# Fitting a nanobody around a target phenylalanine

A phenylalanine on a loop, flanked by tyrosines and acidic side chains, marks this site on the regulator of ribonuclease activity B domain-containing protein from an Alteromonas species.

Target sequence: MFFSLMAKAELFKRNTNGNLQVINALINAGSAPKNLHPIEHHFYCFEETCIEALKKKGEALGFKLANLGSNIEDGVVYWYGDLIKPEALGLSSINKTNIVMLQLAQDIGAEYDGWGTSVVK

Starting nanobody: QVQLQESGGGLVQAGGSLRLSCAGSGRIYDFPVLAWFRQAPGKEREFVSSIVMGSGSAVYRDSVKGRFTIARDNAANAVYLQMNSLKPEDTAVYYCAAISIRLREHYWGQGTQVTVSS

The predicted pose of the binder on its target:
């Protein structure tokens, strides 16, 4: 229980350190940060029920699940998928969404691997 | 850092049983899967079994299905491998591993020797 609380705080810190860098890189590449970007949040699941939960909980939060697939590495089967929602490039909003995605991943046994998007002028 | 400590290895007659334990500490919550691998002398390390720590869902190599059972204890951050009906070909050093696809990392314990005599 104590380890779980400390693990969440450390995981949050590691995932948000790069958000400003990604936003700045998009702006430098020509993005208009007030425009809606197709922001994708990347997940790995280790069983099919996790993908089902990701879809259900993600849709309840206003996201769509897409870019699904699976792979095997060293005998470990995993599935991958993205939760996608059009949003502006706001640092505060993205940081808050990061916390939600980290908690969702922990709740369903997934790994959250950050976010990405395309340049939108 | 993740620390993994294996125990429970030993010498046993063919047909016998052993129970291996792996206790994890440190950043273990970054690693959703714990697994057992083994390496016999002169052979490559091979997958034995894995478990998703959140759900208890398990996978086994074909040659151990029905004989080996992996189980978890999330309160202790531990996994166990119950090995029944042991055969001489099960002789190997058994390694516990913590696996993350996000981090592209495998952390390994130091291994525990299992020797099955005929």
């Amino acid at each position: 229980m104590f380890f779980s609380l400390m693990a969440k705080a450390e995981l949050f810190k590691r995932n948000t350190n790069g958000n400003l860098q990604v936003i700045n890189a998009l702006i430098n590449a020509g993005s208009a940060p007030k425009n809606l970007h197709p922001i994708e949040h990347h997940f790995y699941c280790f069983e099919e029920t996790c993908i089902e939960a990701l879809k259900k909980k993600g849709e309840a939060l206003g996201f769509k699940l897409a870019n699904l697939g699976s792979n095997i590495e060293d005998g470990v089967v995993y599935w991958y998928g993205d939760l996608i929602k059009p949003e502006a490039l706001g640092l505060s909003s993205i940081n808050k969404t990061n916390i939600v995605m980290l908690q969702l991943a922990q709740d369903i046994g997934a790994e959250y691997d950050g976010w990405g998007t395309s340049v939108v002028k | 850092q993740v620390q993994l400590q294996e125990s429970g290895g030993g010498l046993v007659q063919a047909g016998g049983s052993l129970r291996l334990s792996c206790a994890g500490s440190g950043r273990i919550y970054d690693f959703p899967v714990l697994a057992w691998f083994r390496q016999a002398p002169g052979k490559e390390r091979e997958f034995v079994s894995s478990i998703v720590m959140g759900s208890g869902s398990a996978v086994y190599r074909d040659s151990v299905k029905g004989r080996f059972t992996i189980a978890r204890d999330n309160a202790a951050n531990a996994v166990y491998l119950q090995m029944n009906s042991l055969k001489p070909e099960d002789t190997a050093v058994y390694y516990c591993a913590a696996i993350s696809i996000r981090l592209r990392e495998h952390y390994w314990g130091q291994g525990t020797q299992v020797t099955v005599s005929s």

Numbering runs sequentially along each chain rather than by an antibody scheme. All structures and outcomes here are computed predictions, and none has been checked by experiment.

The phenylalanine is target Phe46, and all three binding loops of the starting nanobody reach it: CDR1 through Pro32 and Val33, CDR2 through Val52, and CDR3 through Ile101. Each round mutates the working design, meaning the best so far, and is compared with it.

## CDR3 and CDR1 around Phe46 and Glu111

What happens with I99H, a histidine at the base of CDR3?

Prediction: The mutation is expected to reduce affinity and is not kept. Binder Ile99 only grazes target Val76, whereas histidine rests against it. Closer contact brings no benefit, perhaps because a polar ring is a poor partner for valine.

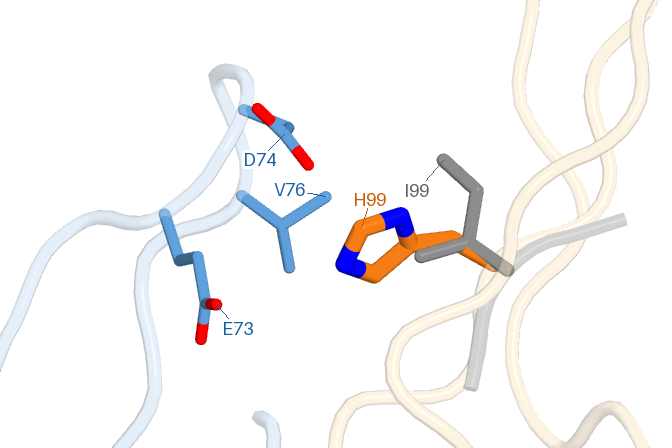
I99H near target Glu73, Asp74 and Val76, with the old side chain gray, the new one orange and target residues blue. Throughout, dashed lines are the polar contacts of just the one model drawn; the discussion ignores those that don't recur across predictions.

How does I101Y, an aromatic ring in mid-CDR3, fare?

Prediction: It ranks worse, so isoleucine stays. Binder Ile101 lies against target Tyr44, Phe46 and Tyr78, and its backbone hydrogen-bonds to Glu111. Tyrosine keeps all of this and also reaches target Glu73 and Val76, which suggests that fit among the rings matters more than reach.

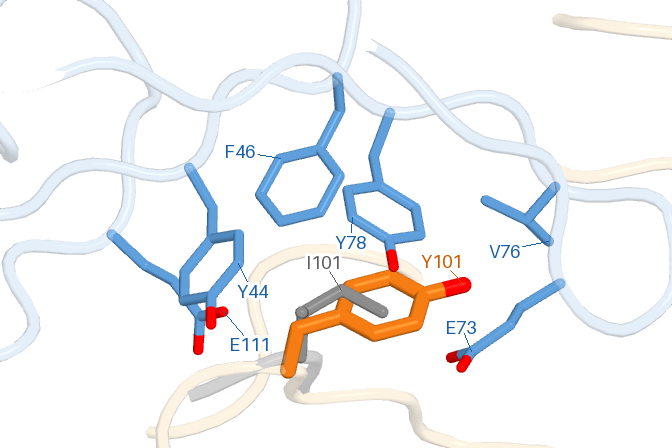
I101Y among target Tyr44, Phe46, Glu73, Val76, Tyr78 and Glu111.

What does P32R do in CDR1?

Prediction: It is expected to enhance affinity and enters the working design. Binder Pro32 touches target Phe46 and Glu111. Arginine keeps Phe46, trades Glu111 for Gly109 and Ala110, and hydrogen-bonds to the Ala110 backbone. Its long stem and hydrogen-donating tip probably suit a ring with a backbone carbonyl nearby. Binder His106 also settles against target Asp74.

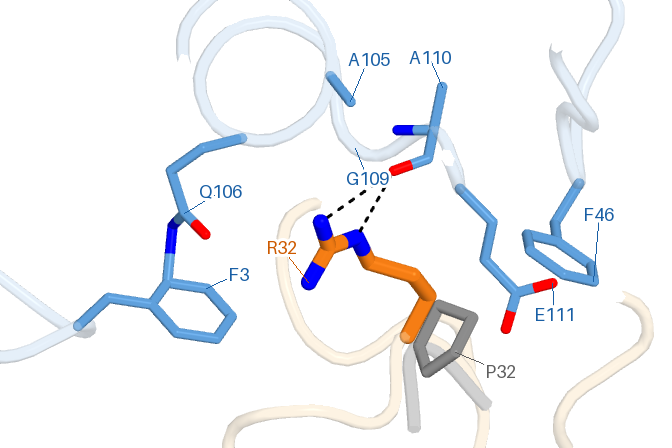
P32R with target residues including Phe46, Gly109, Ala110 and Glu111.

What comes of S100R in CDR3?

Prediction: The variant ranks worse and is dropped. Binder Ser100 hydrogen-bonds to target Glu111, but arginine hardly meets that glutamate despite their opposite charges. Binder Arg102 also loses its packing against target Tyr44 and Glu111. A short donor seems to fit this spacing better.

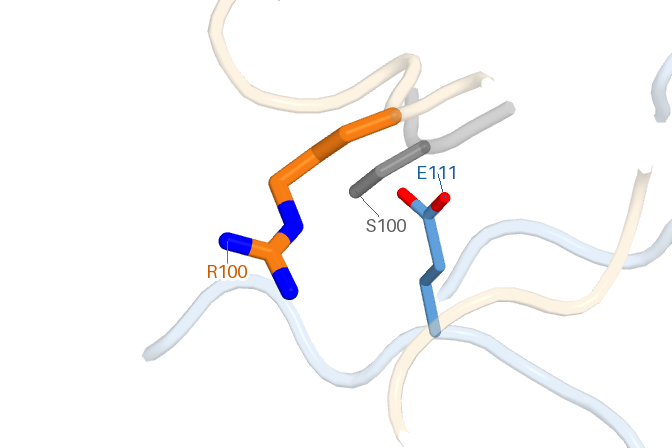
S100R beside target Glu111.

How do R32P and V33L in CDR1 combine with I99L in CDR3?

Prediction: Together they are expected to reduce affinity, and the working design stands. Proline gives up the bond to target Ala110. Binder Leu33 touches target Val76 as well as Phe46, while binder Leu99 draws back from Val76. The pose shifts, costing binder Phe37 its packing and His106 its hydrogen bond, both with target Asp74. No one mutation can be blamed from this round.

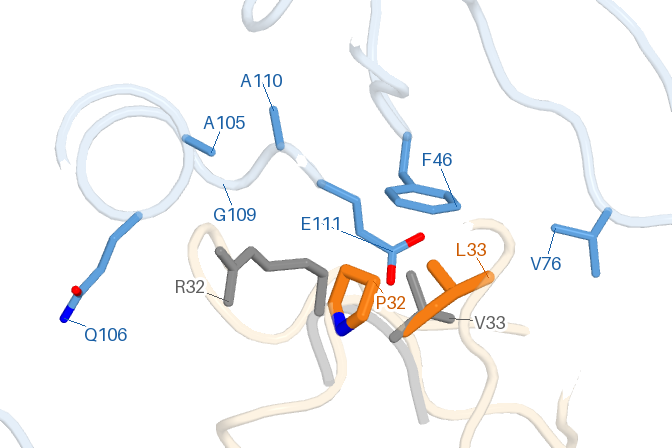
R32P and V33L with target residues including Phe46, Val76, Ala110 and Glu111.

## The rim of the site, including Glu47 and Asp74

What follows when Y29F removes a hydroxyl from CDR1?

Prediction: The ranking is about the same, and tyrosine stays. Binder Tyr29 leans on target Phe3 and Ala7, while phenylalanine finds no lasting partner. Binder Arg102 also ceases to sit near the similarly charged target Arg14. These changes may offset each other, or both may matter little.

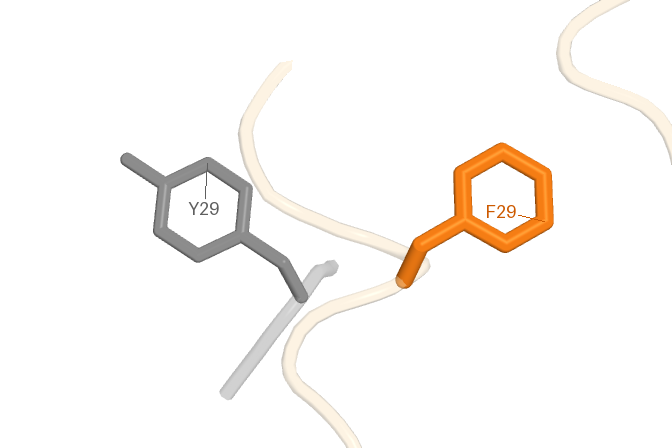
Y29F, with the old binder laid onto the new pose and no target residue near enough to draw.

What is the effect of S55R, a positive charge in CDR2?

Prediction: It is expected to reduce affinity sharply and is rejected. Binder Ser55 hydrogen-bonds to target Glu47. Arginine lies against that glutamate and forms a salt bridge, and binder Val52 gains contact with it too. These favorable-looking contacts do not explain the loss, though confining a long, flexible side chain may be costly.

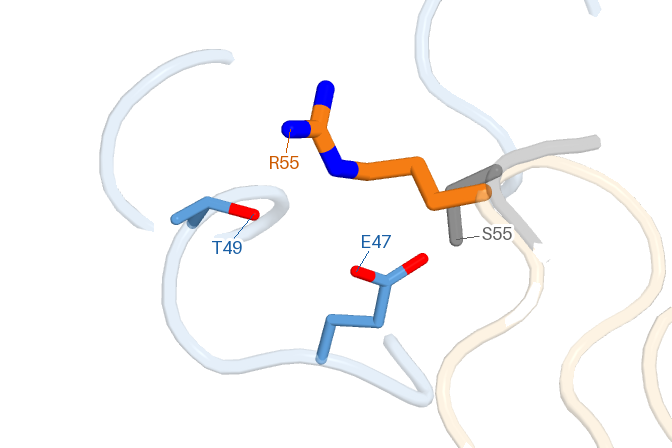
S55R near target Glu47 and Thr49.

What about S55N and S57H in CDR2, with H106Y in CDR3?

Prediction: This set ranks far worse and is discarded. Beforehand, binder Ser55 bonds to target Glu47, binder Ser57 brushes it, and binder His106 touches and hydrogen-bonds to target Asp74. The variant cannot be placed reliably on the target, so its contacts are unknown, as is each mutation's share in the result.

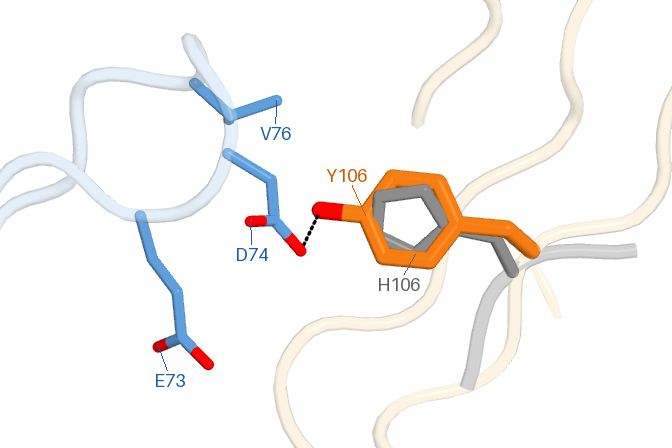
H106Y near target Glu73, Asp74 and Val76.

## The patch between Phe46 and Gly109

How does V33L in CDR1 behave alone?

Prediction: It ranks better and joins Arg32 in the working design. Valine and leucine both contact target Phe46, and the longer leucine may cover the ring more snugly. Binder Ile99 loses its packing with target Val76, and binder His106 lets go of target Asp74, so those contacts appear dispensable. A helpful mutation can evidently hide in a losing combination.

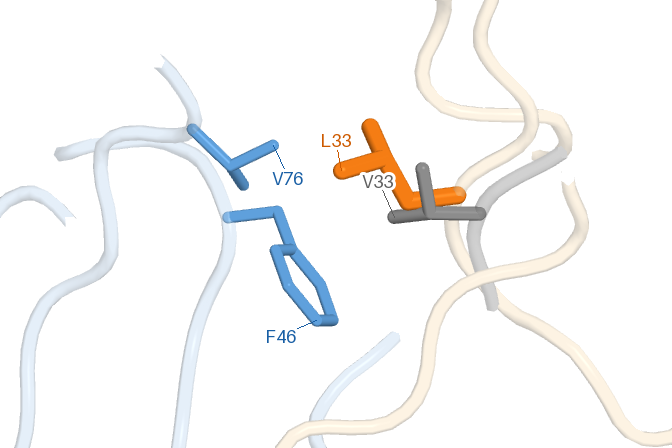
V33L beside target Phe46 and Val76.

What results from R32P, A58T and L103D, one mutation in each binding loop?

Prediction: The trio is expected to reduce affinity and is set aside. Proline again forfeits the bond to target Ala110, and binder position 58 has no stable contact either way. Binder Leu103 has none either, but aspartate there brings negative charge near target Glu111. The pose shifts, and binder Leu33 gains target Val76. The lost bond and the repulsion are both plausible causes, but neither is isolated.

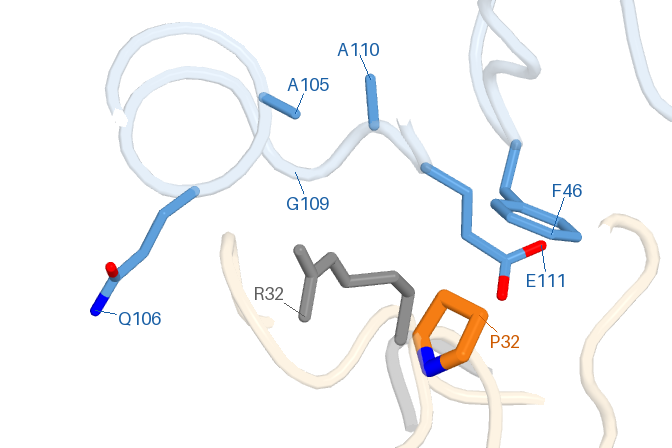
R32P with target residues including Phe46, Gly109, Ala110 and Glu111.

Where does F31T, a small polar residue in CDR1, leave the design?

Prediction: It ranks worse, and the working design is unchanged. Neither residue at binder position 31 holds a target contact, although binder Arg102 slips off target Tyr44. The contacts offer no clear explanation, and the effect may run through loop shape.

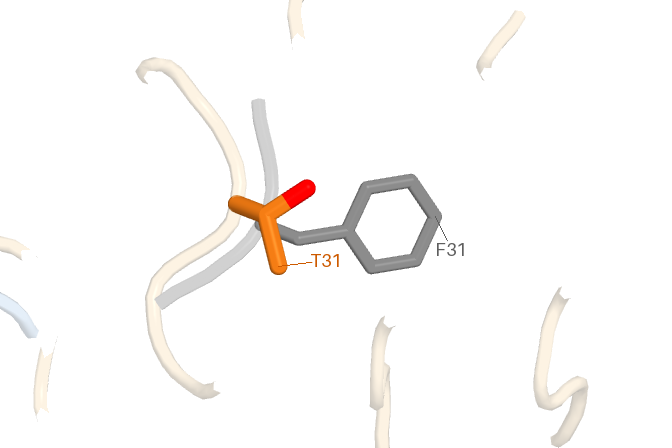
F31T, with no target residue near enough to draw.

What happens when G54V adds a side chain to CDR2?

Prediction: Expected affinity is essentially unchanged, so the mutation is not adopted here. Binder Gly54 has no regular partner, while valine meets target Gly109. That small contact appears to add little by itself.

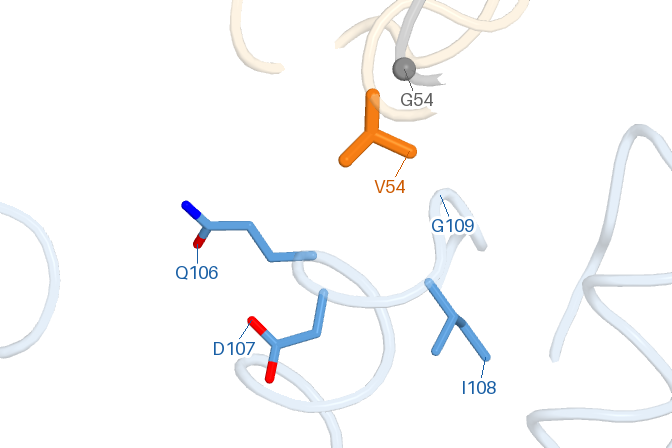
G54V near target Gln106, Asp107, Ile108 and Gly109.

## The aromatic cluster and its surroundings

How does I101W, a tryptophan in CDR3, compare?

Prediction: It ranks far worse and is not retained. Binder Ile101 nestles among target Tyr44, Phe46 and Tyr78, whereas the tryptophan variant yields no trustworthy pose. The double ring is probably too bulky, in line with the milder loss for tyrosine.

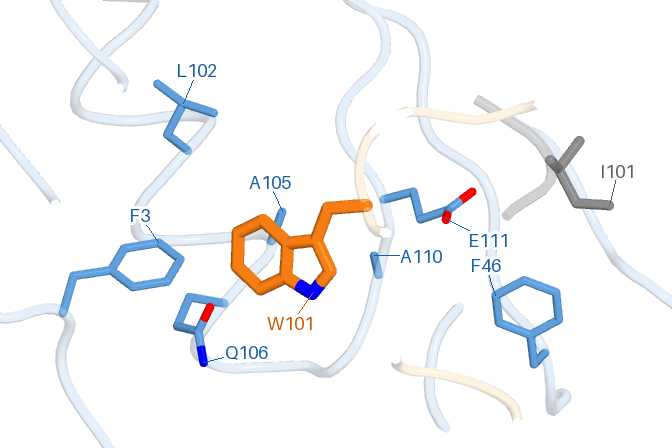
I101W laid onto the earlier design's pose, with target residues including Phe3, Phe46, Ala110 and Glu111.

What do D30H in CDR1 and S100G and R102M in CDR3 do together?

Prediction: They are expected to reduce affinity greatly, and none is kept. Binder Asp30, initially salt-bridged to target Arg14, has no persistent contact by now. Binder Ser100 and the Arg102 backbone both bond to target Glu111, and the arginine lies along target Tyr44, Glu111 and Asp113. The variant has no dependable pose. Disruption of this polar network is a reasonable guess, but the mutations cannot be separated.

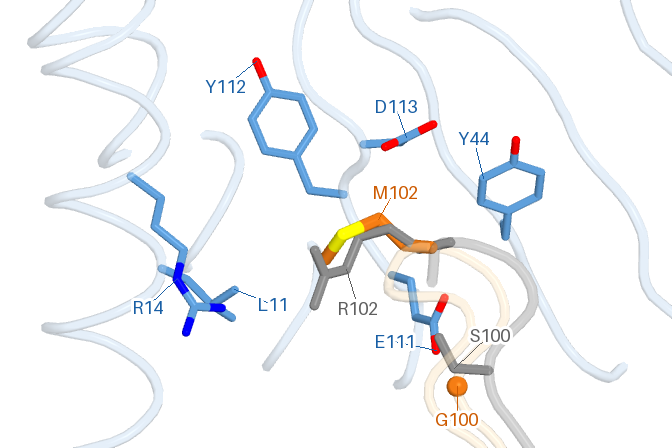
R102M and S100G with target residues including Arg14, Tyr44, Glu111 and Asp113.

What if F31T in CDR1, G54V in CDR2 and L103D in CDR3 arrive at once?

Prediction: The combination is expected to enhance affinity, and all three are carried forward. Binder Val54 meets target Gly109, while binder positions 31 and 103 lack stable contacts before and after. Binder Ile99 regains target Val76, and binder Arg102 leaves target Tyr44, gaining Tyr112 and a salt bridge to Glu111. Binder Phe37 loses target Asp74. Since F31T alone ranks worse and G54V alone is neutral, the benefit seems to depend on context, perhaps through a resettling of CDR3.

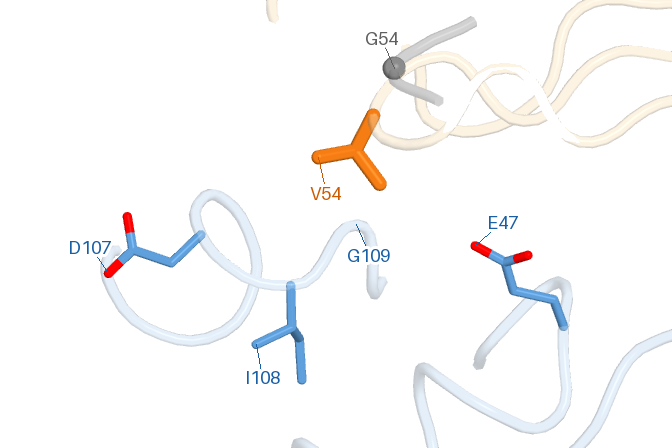
G54V near target Glu47, Asp107, Ile108 and Gly109.

How does R32P in CDR1 fare alongside V52I and V54L in CDR2?

Prediction: The variant ranks worse and is dropped. Binder Ile52 touches target Phe46 and Glu47 just as valine does, and binder position 54 moves from target Gly109 to Ile108. Proline loses the bond to target Ala110. Every combination restoring proline ranks worse, which fits a role for that bond without proving it.

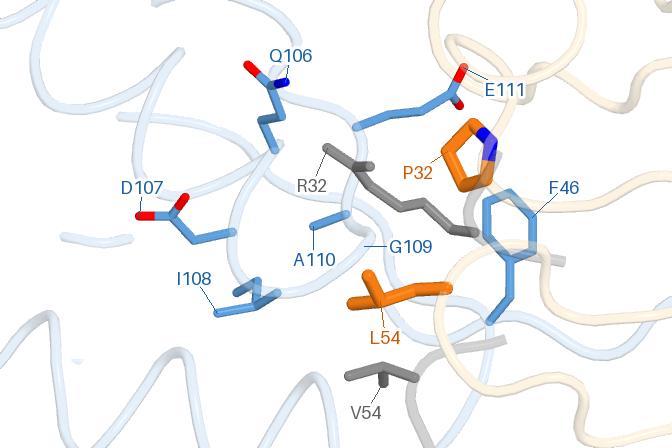
R32P and V54L with target residues including Phe46, Ile108, Gly109 and Ala110.

What does I101T, a smaller branched residue in CDR3, bring?

Prediction: It is expected to reduce affinity steeply, so isoleucine remains. In place of the packing against target Tyr44, Phe46 and Tyr78, no reliable binding arrangement emerges. Threonine branches like isoleucine but probably offers those rings too little nonpolar surface.

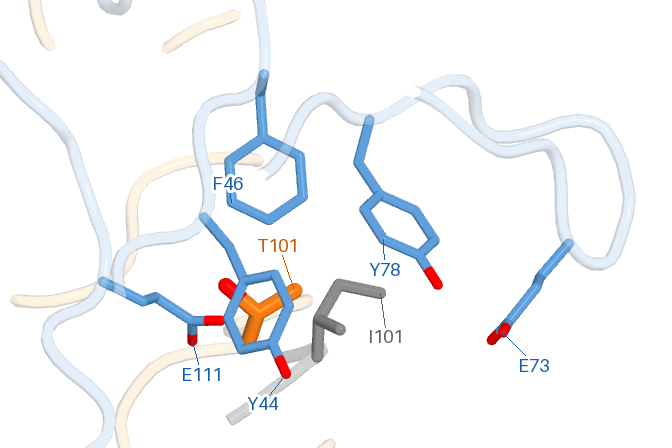
I101T laid onto the earlier design's pose, near target Tyr44, Phe46, Glu73, Tyr78 and Glu111.

What is the outcome of V52H in CDR2 with D103F and R104F in CDR3?

Prediction: The set ranks far worse and is not kept. Binder Val52 contacts target Phe46 and Glu47, while binder Asp103 and Arg104 have no steady target partners. The variant's placement is too uncertain to read. Histidine may crowd the site, or the two phenylalanines may reshape CDR3.

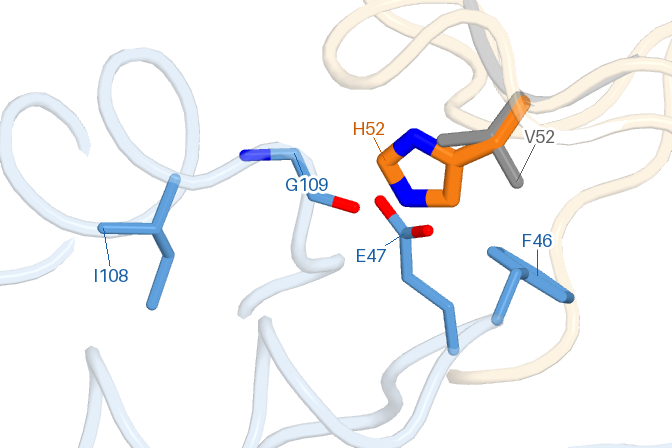
V52H laid onto the earlier design's pose, near target Phe46, Glu47, Ile108 and Gly109.

## The interface as a whole

The best design carries F31T, P32R, V33L, G54V and L103D. It ranks far better than the starting nanobody, and its interface is predicted with confidence.

Final sequence: QVQLQESGGGLVQAGGSLRLSCAGSGRIYDTRLLAWFRQAPGKEREFVSSIVMVSGSAVYRDSVKGRFTIARDNAANAVYLQMNSLKPEDTAVYYCAAISIRDREHYWGQGTQVTVSS

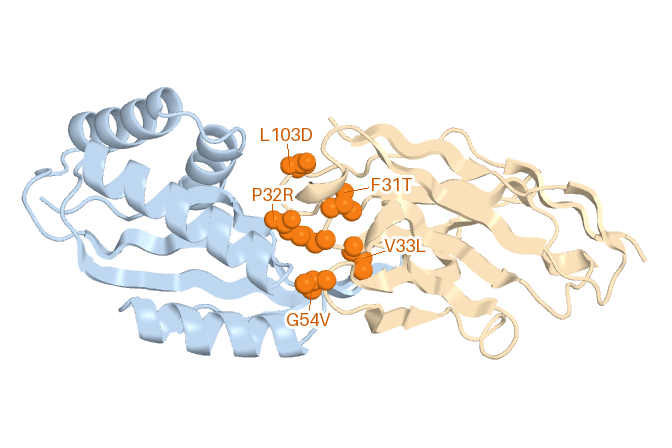
The whole final complex, with the target pale blue, the binder pale orange and side chains that differ from the start as orange spheres.

What does this target want from a binder?

The predictions favor medium-sized aliphatic side chains around target Phe46, supplied by binder Leu33, Val52, Ile99 and Ile101. The clearest preference is at binder position 101, which also meets target Tyr44 and Tyr78, and where isoleucine outranks tyrosine, tryptophan and threonine.

Around that core, they favor hydrogen-bond donors of suitable length. The long binder Arg32 reaches the backbone of target Ala110, while the short binder Ser55 and Ser100 serve target Glu47 and Glu111. Binder Arg102 engages the latter glutamate through both backbone and side chain. Binder Thr31, Val54 and Asp103 are supported only as a group.

The predictions argue against proline at binder position 32, aromatic or small polar residues at 101, and arginine at 55 or 100, however inviting the nearby negative charges look.